# Designing a minibinder for an EthD domain-containing protein

The target is an EthD domain-containing protein from leotiomyceta.

Target sequence, possibly a single domain: MSDTTATTKRSLAWTVCGSRRDGMSEEEFRHYMTNVHAPLVREALARHGITGYTMCFFDSTTKGLLDQVMGGQQFFTNETNYDIITQVRFPDVQCWINFQNDPFYKEKVAPDHHRFTNPDRVFINIGWVEDFIIDGKIVA

Starting binder sequence: SREEKVAIAKELLRLMRFPPEEVEKFAREFREFIEKYKGELTPEDLDDLLQELKYNLKFPGGGPLP

Predicted structure:
Amino acid sequence: MSDTTATTKRSLAWTVCGSRRDGMSEEEFRHYMTNVHAPLVREALARHGITGYTMCFFDSTTKGLLDQVMGGQQFFTNETNYDIITQVRFPDVQCWINFQNDPFYKEKVAPDHHRFTNPDRVFINIGWVEDFIIDGKIVA
Amino acid sequence: SREEKVAIAKELLRLMRFPPEEVEKFAREFREFIEKYKGELTPEDLDDLLQELKYNLKFPGGGPLP
């Protein structure tokens, strides 16, 4: 009974690779996601036990940073052409299920997606997340 | 009025996010409504409404996106 340290710090991530809708610039897209969509959603996510909500944007500026790092060399045959990776982290899929079943989702969140998403260019998966450094500190 | 037509179209789109047996019904009603009243809508209204229809058909029930 004294040895109850079997608890893991592993978590799950709902991962979305998406592209912006036609007619939206990369600046408009990042602004909308940061200042309109994420603020709309983040409280509902948090109250259903979500432990992380992040967006990683790929744009012309970060493409230039990638070029700087790669020194003009191309080591891979493929480049991502998505505009964003969004991750929602949770300890249990029930957190996501509860969020998605919240009437707030169907009434307020779902009707916002078409304003920024190209629905033909979306990839979704769920995976395990392992953290090894957080905020510059080794954690595993 | 234009605003009233937009509101009705939005309500039909909202209803598509409910049980699957109703999705096809509300999609048909939406298409019929738009065909009847498209001349009273701005291009911006039509773009927004049709994008939402496209999204709702791809991701029925409100979709799995955050």

All structures and binding outcomes here are computed, not measured.

## The binder's third helix and the adjoining loop

In trial 1, the binder swaps Asp48Arg + Gly62Ala have a strongly unfavorable predicted effect on binding. Asp48, in helix 3, hydrogen-bonds to target His114 and forms a salt bridge with target Arg115, while the backbone of loop residue Gly62 bonds to target Tyr105. Arginine may repel Arg115, but the variant has no reliable pose to confirm this. The starting design remains the parent sequence, the best so far and the basis for the next trial.

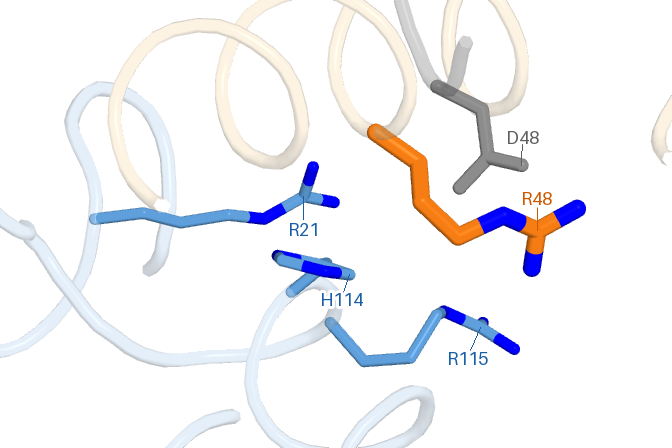
Asp48Arg, with the old side chain gray, the new one orange, and target Arg21, His114 and Arg115 blue. Dashes in these pictures mark polar contacts in a single prediction; the description keeps to bonds found in a majority of the models.

After Asp48Tyr + Glu52Thr in trial 2, predicted affinity is far lower. Binder Asp48 and Glu52 both touch target His114, and the swaps remove their negative charges near target Arg115. The variant cannot be placed with confidence, so lost charge complementarity is only a plausible cause.

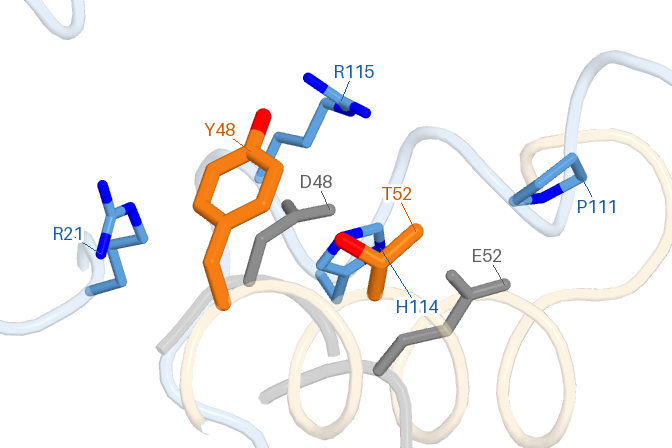
Asp48Tyr + Glu52Thr laid onto the parent's pose, near target Arg21, Pro111, His114 and Arg115.

Trial 3, Glu52Phe + Pro64Val: modelled binding deteriorates sharply versus the parent sequence. Binder Pro64 rests against target Trp14 and Ile124 and bonds to Trp14 through its backbone. Valine lacks proline's backbone restraint, and phenylalanine brings a bulky ring to the contact with target His114. With the pose uncertain, either could be responsible.

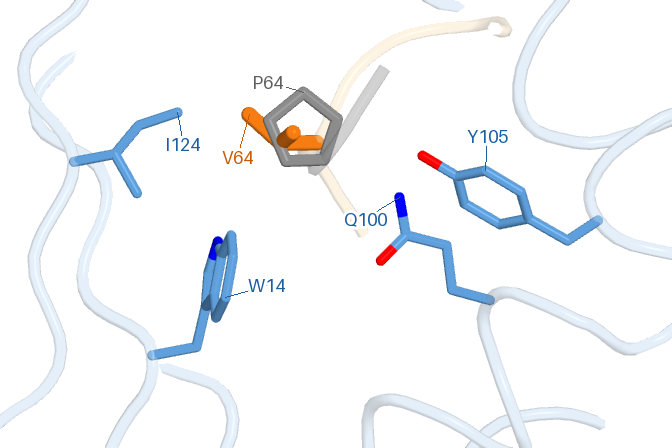
Pro64Val beside target Trp14, Gln100, Tyr105 and Ile124.

In trial 4, the computed effect of Tyr55Glu + Gly62Arg is highly unfavorable. Binder Tyr55 lies against target His113 and His114 and hydrogen-bonds to His113. Glutamate cannot supply that aromatic surface, and arginine may restrict the loop where glycine meets target Tyr105. No dependable structure separates these explanations.

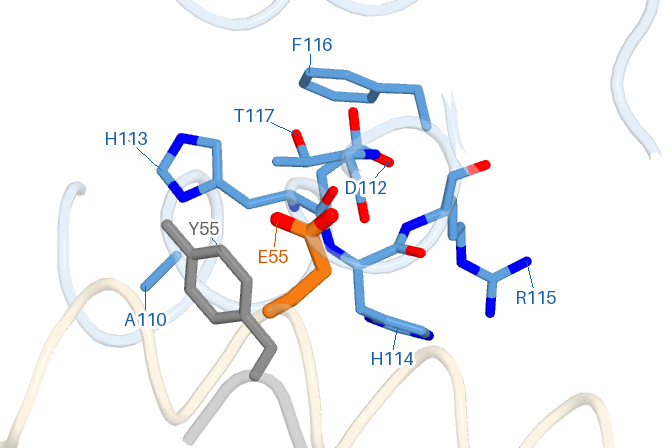
Tyr55Glu overlaid on the parent's pose, with target residues including His113, His114 and Thr117.

After Phe59Ala + Pro66Ala in trial 5, expected affinity is much lower. Binder Phe59 contacts target Pro119 and Val122. The binder's terminal Pro66 nestles against target Val88 and Trp96, with backbone bonds to target His37 and His113. Both swaps trim nonpolar surface and probably weaken packing, although the new arrangement is unresolved.

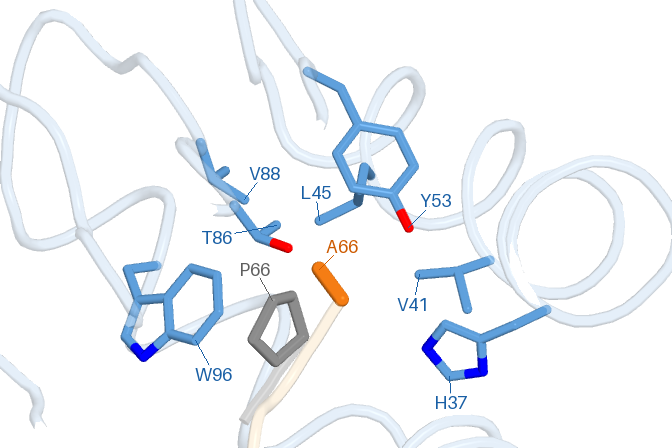
Pro66Ala among target residues including His37, Val88 and Trp96.

Trial 6, Glu52Leu + Lys54Ser: predicted binding falls far below that of the parent sequence. Binder Lys54 leans on target Pro119 and pairs with target Asp120, a salt bridge that serine cannot make. Leucine also removes the acid beside target His114. Either loss could matter, and no trustworthy pose emerges.

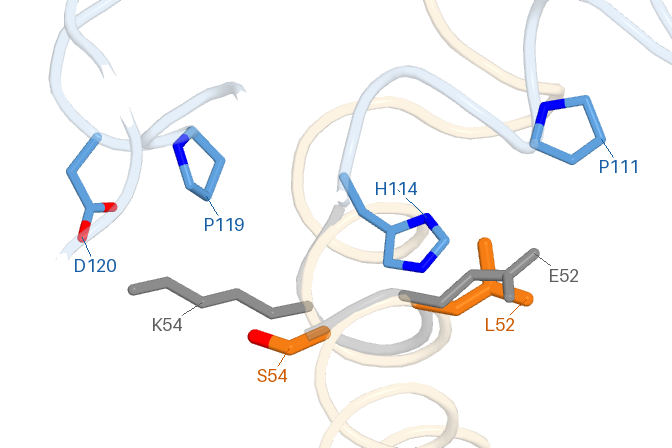
Glu52Leu + Lys54Ser with target Pro111, His114, Pro119 and Asp120.

## The binder's tail and first helix

In trial 7, Arg14Met + Pro64Lys is predicted to be very unfavorable for binding. Methionine cannot keep the salt bridge from Arg14, in binder helix 1, to target Glu107. Lysine puts a charge where proline meets the nonpolar surfaces of target Trp14 and Ile124. Both are possible costs, but the variant's placement is uncertain.

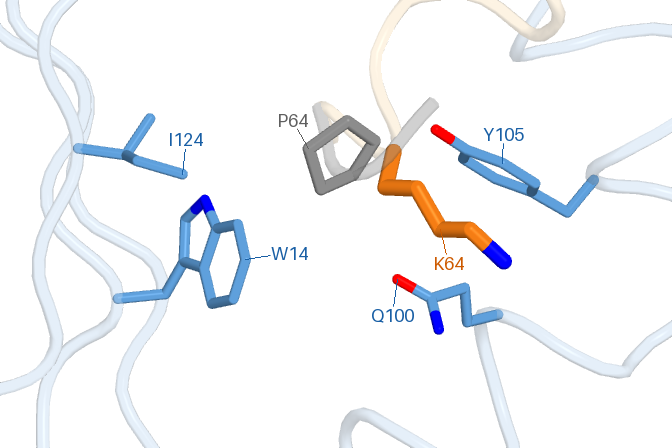
Pro64Lys near target Trp14, Gln100, Tyr105 and Ile124.

After Pro64Ala + Leu65Trp in trial 8, predicted affinity is higher. Binder Leu65 touches target Val16, His113 and Ile124. Tryptophan keeps the first two and reaches target Gly18, Met33, Ile84, Phe116, Thr117 and Val122, while its backbone bonds to target His113 as well as Tyr105. Binder Pro66 gains contact with target Leu45, Tyr53 and Thr86.

In exchange, binder Ala64 gives up proline's packing, though it retains the backbone bond to target Trp14, and binder Gly63 loses its bond to target Tyr105. The large indole ring probably fills a mostly nonpolar pocket better than leucine does, but this trial cannot divide the credit. Both swaps enter the parent sequence.

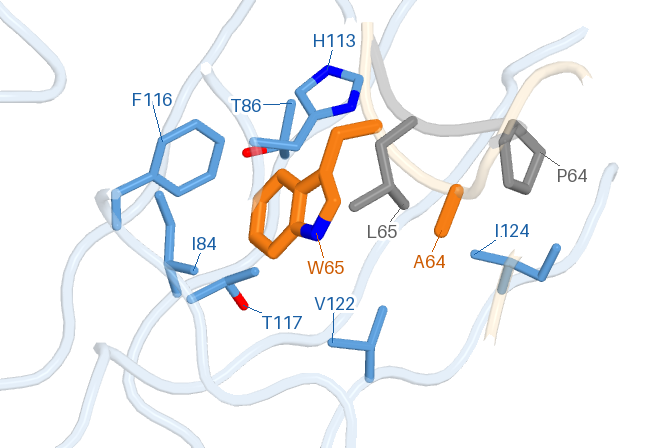
Pro64Ala + Leu65Trp with target residues including Ile84, His113, Phe116 and Val122.

Trial 9, Glu52Gln + Pro66Glu: computed binding deteriorates steeply versus the new parent sequence. Binder Pro66 is surrounded by target Leu45, Tyr53, Thr86, Val88, Trp96 and Phe99, a setting where a charged side chain is likely costly to bury. Glutamine also neutralizes binder position 52. The variant's own contacts cannot be assigned reliably.

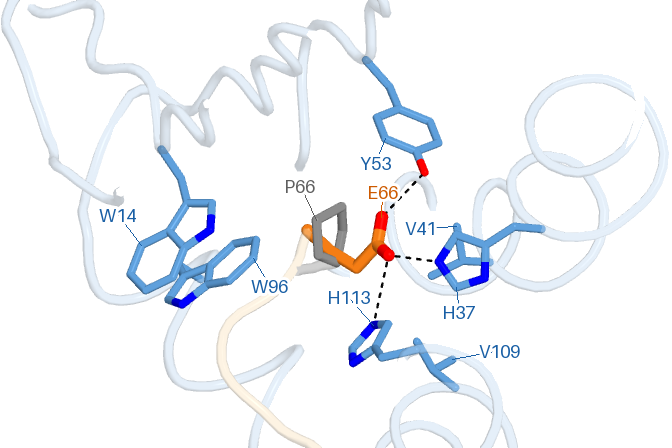
Pro66Glu amid target residues including His37, Tyr53, Trp96 and His113.

In trial 10, the modelled effect of Val6Ile + Arg14Asn is strongly unfavorable. Neither valine nor isoleucine at binder position 6 touches the target consistently. In this parent sequence binder Arg14 only grazes target Lys106, and asparagine makes no lasting contact. These small differences do not explain so large a drop.

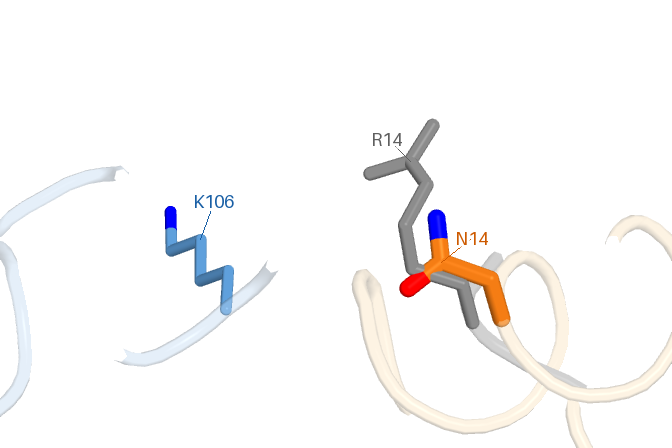
Arg14Asn with target Lys106.

After Phe18Glu + Trp65Asn in trial 11, expected affinity is lower. Binder Phe18 sits against target Lys106 and Ala110, whereas glutamate scarcely reaches Lys106. Binder Asn65 keeps the backbone bond to target Tyr105 but packs only against target His113, and binder Pro66 loses target Leu45. The result fits a preference for large aromatic side chains at one or both sites.

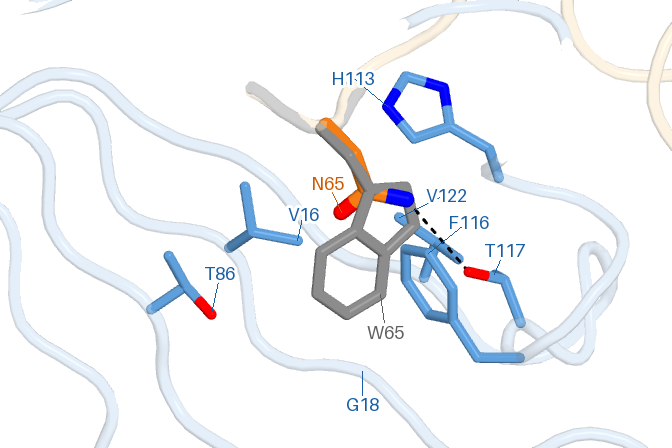
Trp65Asn with target residues including Val16, His113, Phe116 and Val122.

Trial 12, Asp47Asn + Ala64Gly: predicted binding worsens greatly versus the parent sequence. The salt bridge from binder Asp47 to target Arg21 dwindles to a glancing contact. Binder Gly64 still bonds to target Trp14, but binder Gly63 loses its bond to target Gln100 and binder Pro66 leaves target Phe99. Lost charge pairing or a looser tail may outweigh a new contact between binder Arg17 and target Ala110.

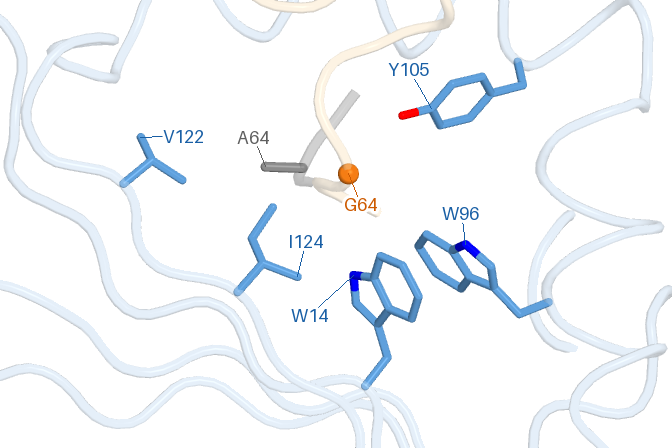
Ala64Gly near target Trp14, Trp96, Tyr105, Val122 and Ile124.

In trial 13, Arg14Asn + Gly63Ile has a severely unfavorable computed effect. Binder Arg14 has only its faint contact with target Lys106 to lose, while the backbone of binder Gly63 bonds to target Gln100. Branched isoleucine may not tolerate the loop shape that glycine allows, though no convincing pose is available to check this.

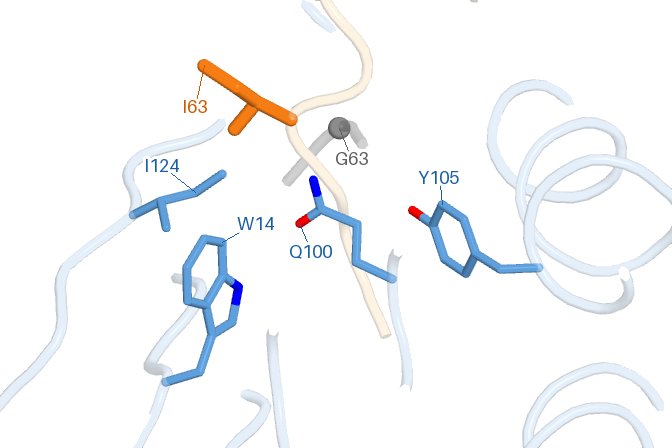
Gly63Ile beside target Trp14, Gln100, Tyr105 and Ile124.

## The helical contacts and their margins

After Asp47Glu + Tyr55Phe in trial 14, modelled affinity is far lower. Glutamate lengthens the acid that pairs with target Arg21, and phenylalanine removes the hydroxyl available to bond with target His113. The variant's position is unclear, but the outcome suggests that even conservative swaps can upset the geometry of helix 3's contacts.

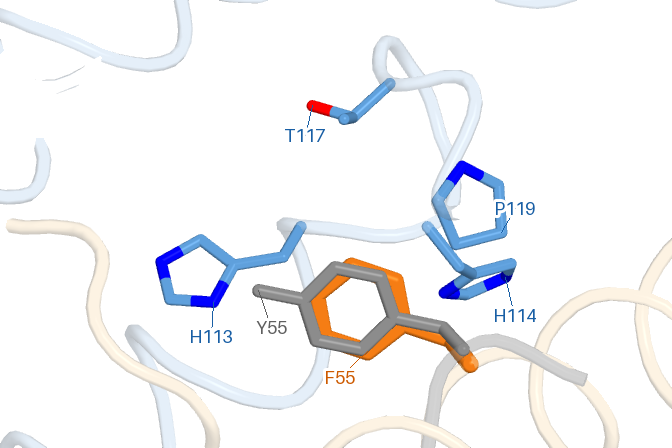
Tyr55Phe with target His113, His114, Thr117 and Pro119.

Trial 15, Arg14Asn + Pro19His: predicted binding improves over the parent sequence. Binder Asn14 brushes target Lys106, as arginine did, and also target Glu107. Binder loop position 19 has no persistent contact before or after. Elsewhere, binder Phe18 gains packing against target Pro103 and Glu107, and binder Glu52 against target Pro111, so the benefit may be indirect. Arg14Asn also appears in trials 10 and 13, which cautions against crediting it alone. Both swaps are carried forward.

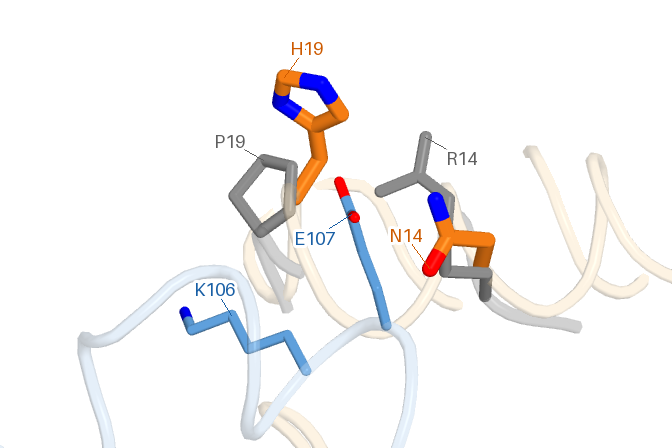
Arg14Asn + Pro19His with target Lys106 and Glu107.

In trial 16, the predicted effect of Val6Ile + Asn56Asp is favorable. Neither binder position steadily touches the target, before or after. Binder Gly63, Ala64 and Trp65 even lose contacts with target Gln100, Ile124 and Thr86, respectively, so the contacts do not account for the gain. Both swaps join the parent sequence. It now contains the very pair that fares poorly in trial 10, suggesting that their effect depends on the surrounding sequence.

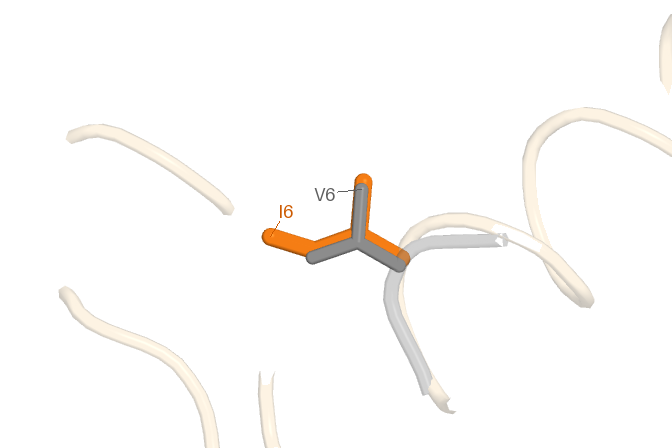
Val6Ile, with no target residue near enough to be drawn.

After Tyr55Phe + Ala64Leu in trial 17, computed affinity is lower. Binder Phe55 keeps the ring's packing and adds target Pro119, but loses the hydrogen bond to target His113. Binder Leu64 retains the backbone bond to target Trp14. Although binder Gly63 and Trp65 gain contacts, binder Asp48 loses its backbone bond to target His114, Lys54 its salt bridge to target Asp120, and Phe59 its contact with target Val122. Together with trial 14, this hints that the tyrosine hydroxyl helps seat helix 3, though neither trial isolates it.

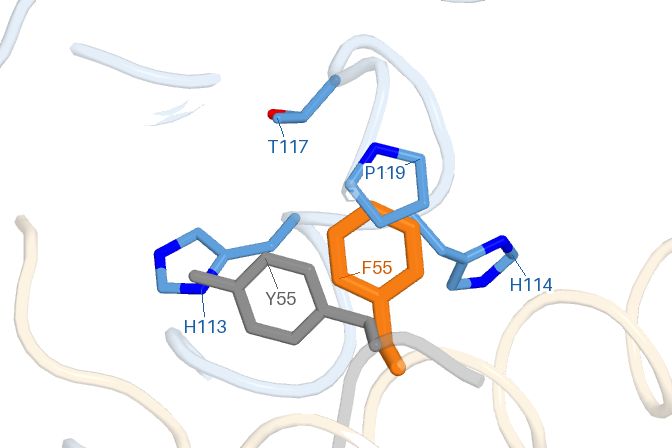
Tyr55Phe against target His113, His114, Thr117 and Pro119.

Trial 18, Phe18Tyr + Asp48Glu: modelled binding deteriorates versus the parent sequence. Binder Tyr18 adds a hydrogen bond to target Glu107 but leaves target Pro103. Binder Glu48 pairs with target Arg21, giving up aspartate's bonds to target His114 and Arg115. Binder Arg17 gains contacts with target Lys106, and binder Trp65 with target Thr86, apparently without compensating. Keeping an acid's charge does not guarantee keeping its partners.

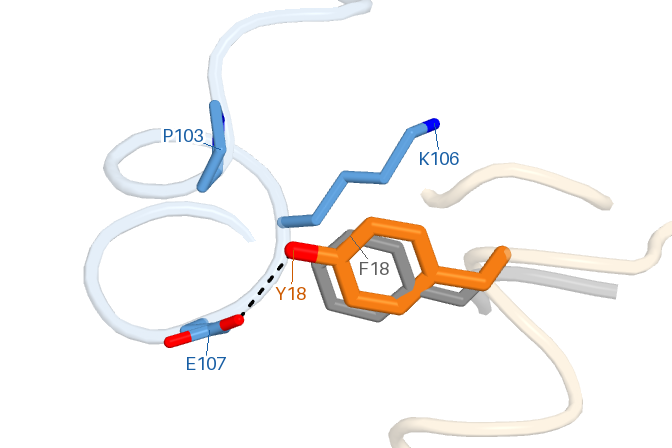
Phe18Tyr near target Pro103, Lys106 and Glu107.

In trial 19, the expected effect of Arg17Trp + Tyr55Thr is highly unfavorable. Binder Arg17 hydrogen-bonds to the backbone of target Lys106 and lies on target Pro111, an arrangement that rigid tryptophan may not reproduce. Threonine is probably too short to cover target His113, His114 and Thr117 as tyrosine does. The variant yields no reliable complex.

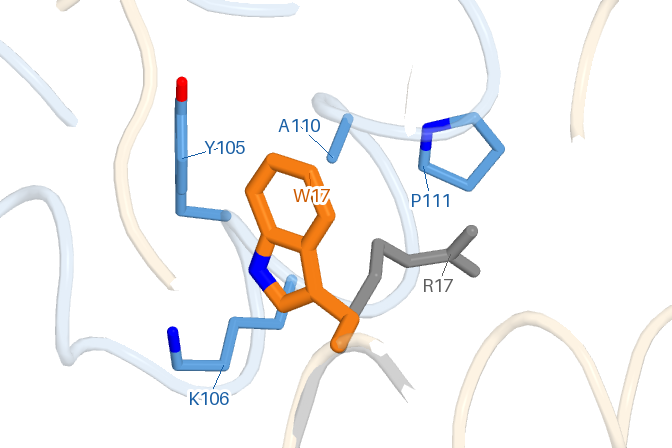
Arg17Trp superimposed on the parent's pose, with target Tyr105, Lys106, Ala110 and Pro111.

## The whole interface

The best design comes from trial 16 and carries Val6Ile + Arg14Asn + Pro19His + Asn56Asp + Pro64Ala + Leu65Trp. It is predicted to bind far better than the starting design, and its interface is modelled with confidence.

Final binder sequence: SREEKIAIAKELLNLMRFHPEEVEKFAREFREFIEKYKGELTPEDLDDLLQELKYDLKFPGGGAWP

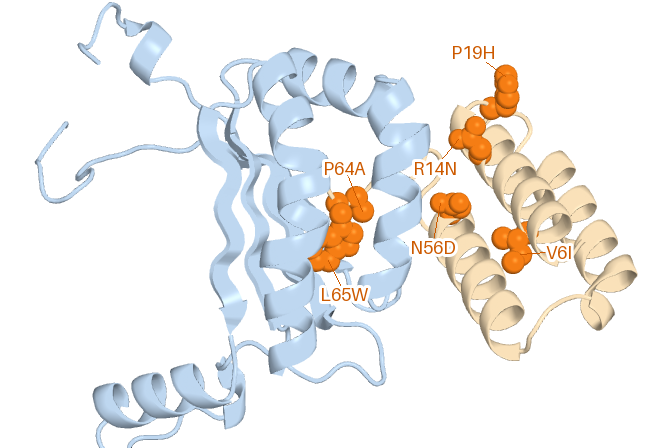
The final complex, with the target pale blue, the binder pale orange and the side chains that differ from the start as orange spheres.

Because every trial pairs its swaps, preferences at single positions remain inferences. The predictions favor a binder tail that fills the target's nonpolar pocket: a large aromatic Trp65 near target Val16, Ile84 and Phe116, followed by Pro66 against target Val88 and Trp96. Leading into it, they favor nonpolar Phe59, flexible Gly62 and Gly63, and small Ala64.

Along binder helix 3, they favor short acids at 47 and 48, facing target Arg21 and Arg115, with Glu52 beside target His114, Lys54 paired with target Asp120, and Tyr55 offering both ring and hydroxyl to target His113. In helix 1, binder Arg17 and Phe18 supply a hydrogen bond and packing around target Lys106.

The predictions disfavor variants that put charged side chains in the tail, shrink binder residues 59, 65 or 66, enlarge the tail glycines, neutralize or lengthen the helix 3 acids that touch the target, or replace Tyr55. Swaps with little direct contact, such as those at binder positions 6 and 14, are best judged afresh in each parent sequence.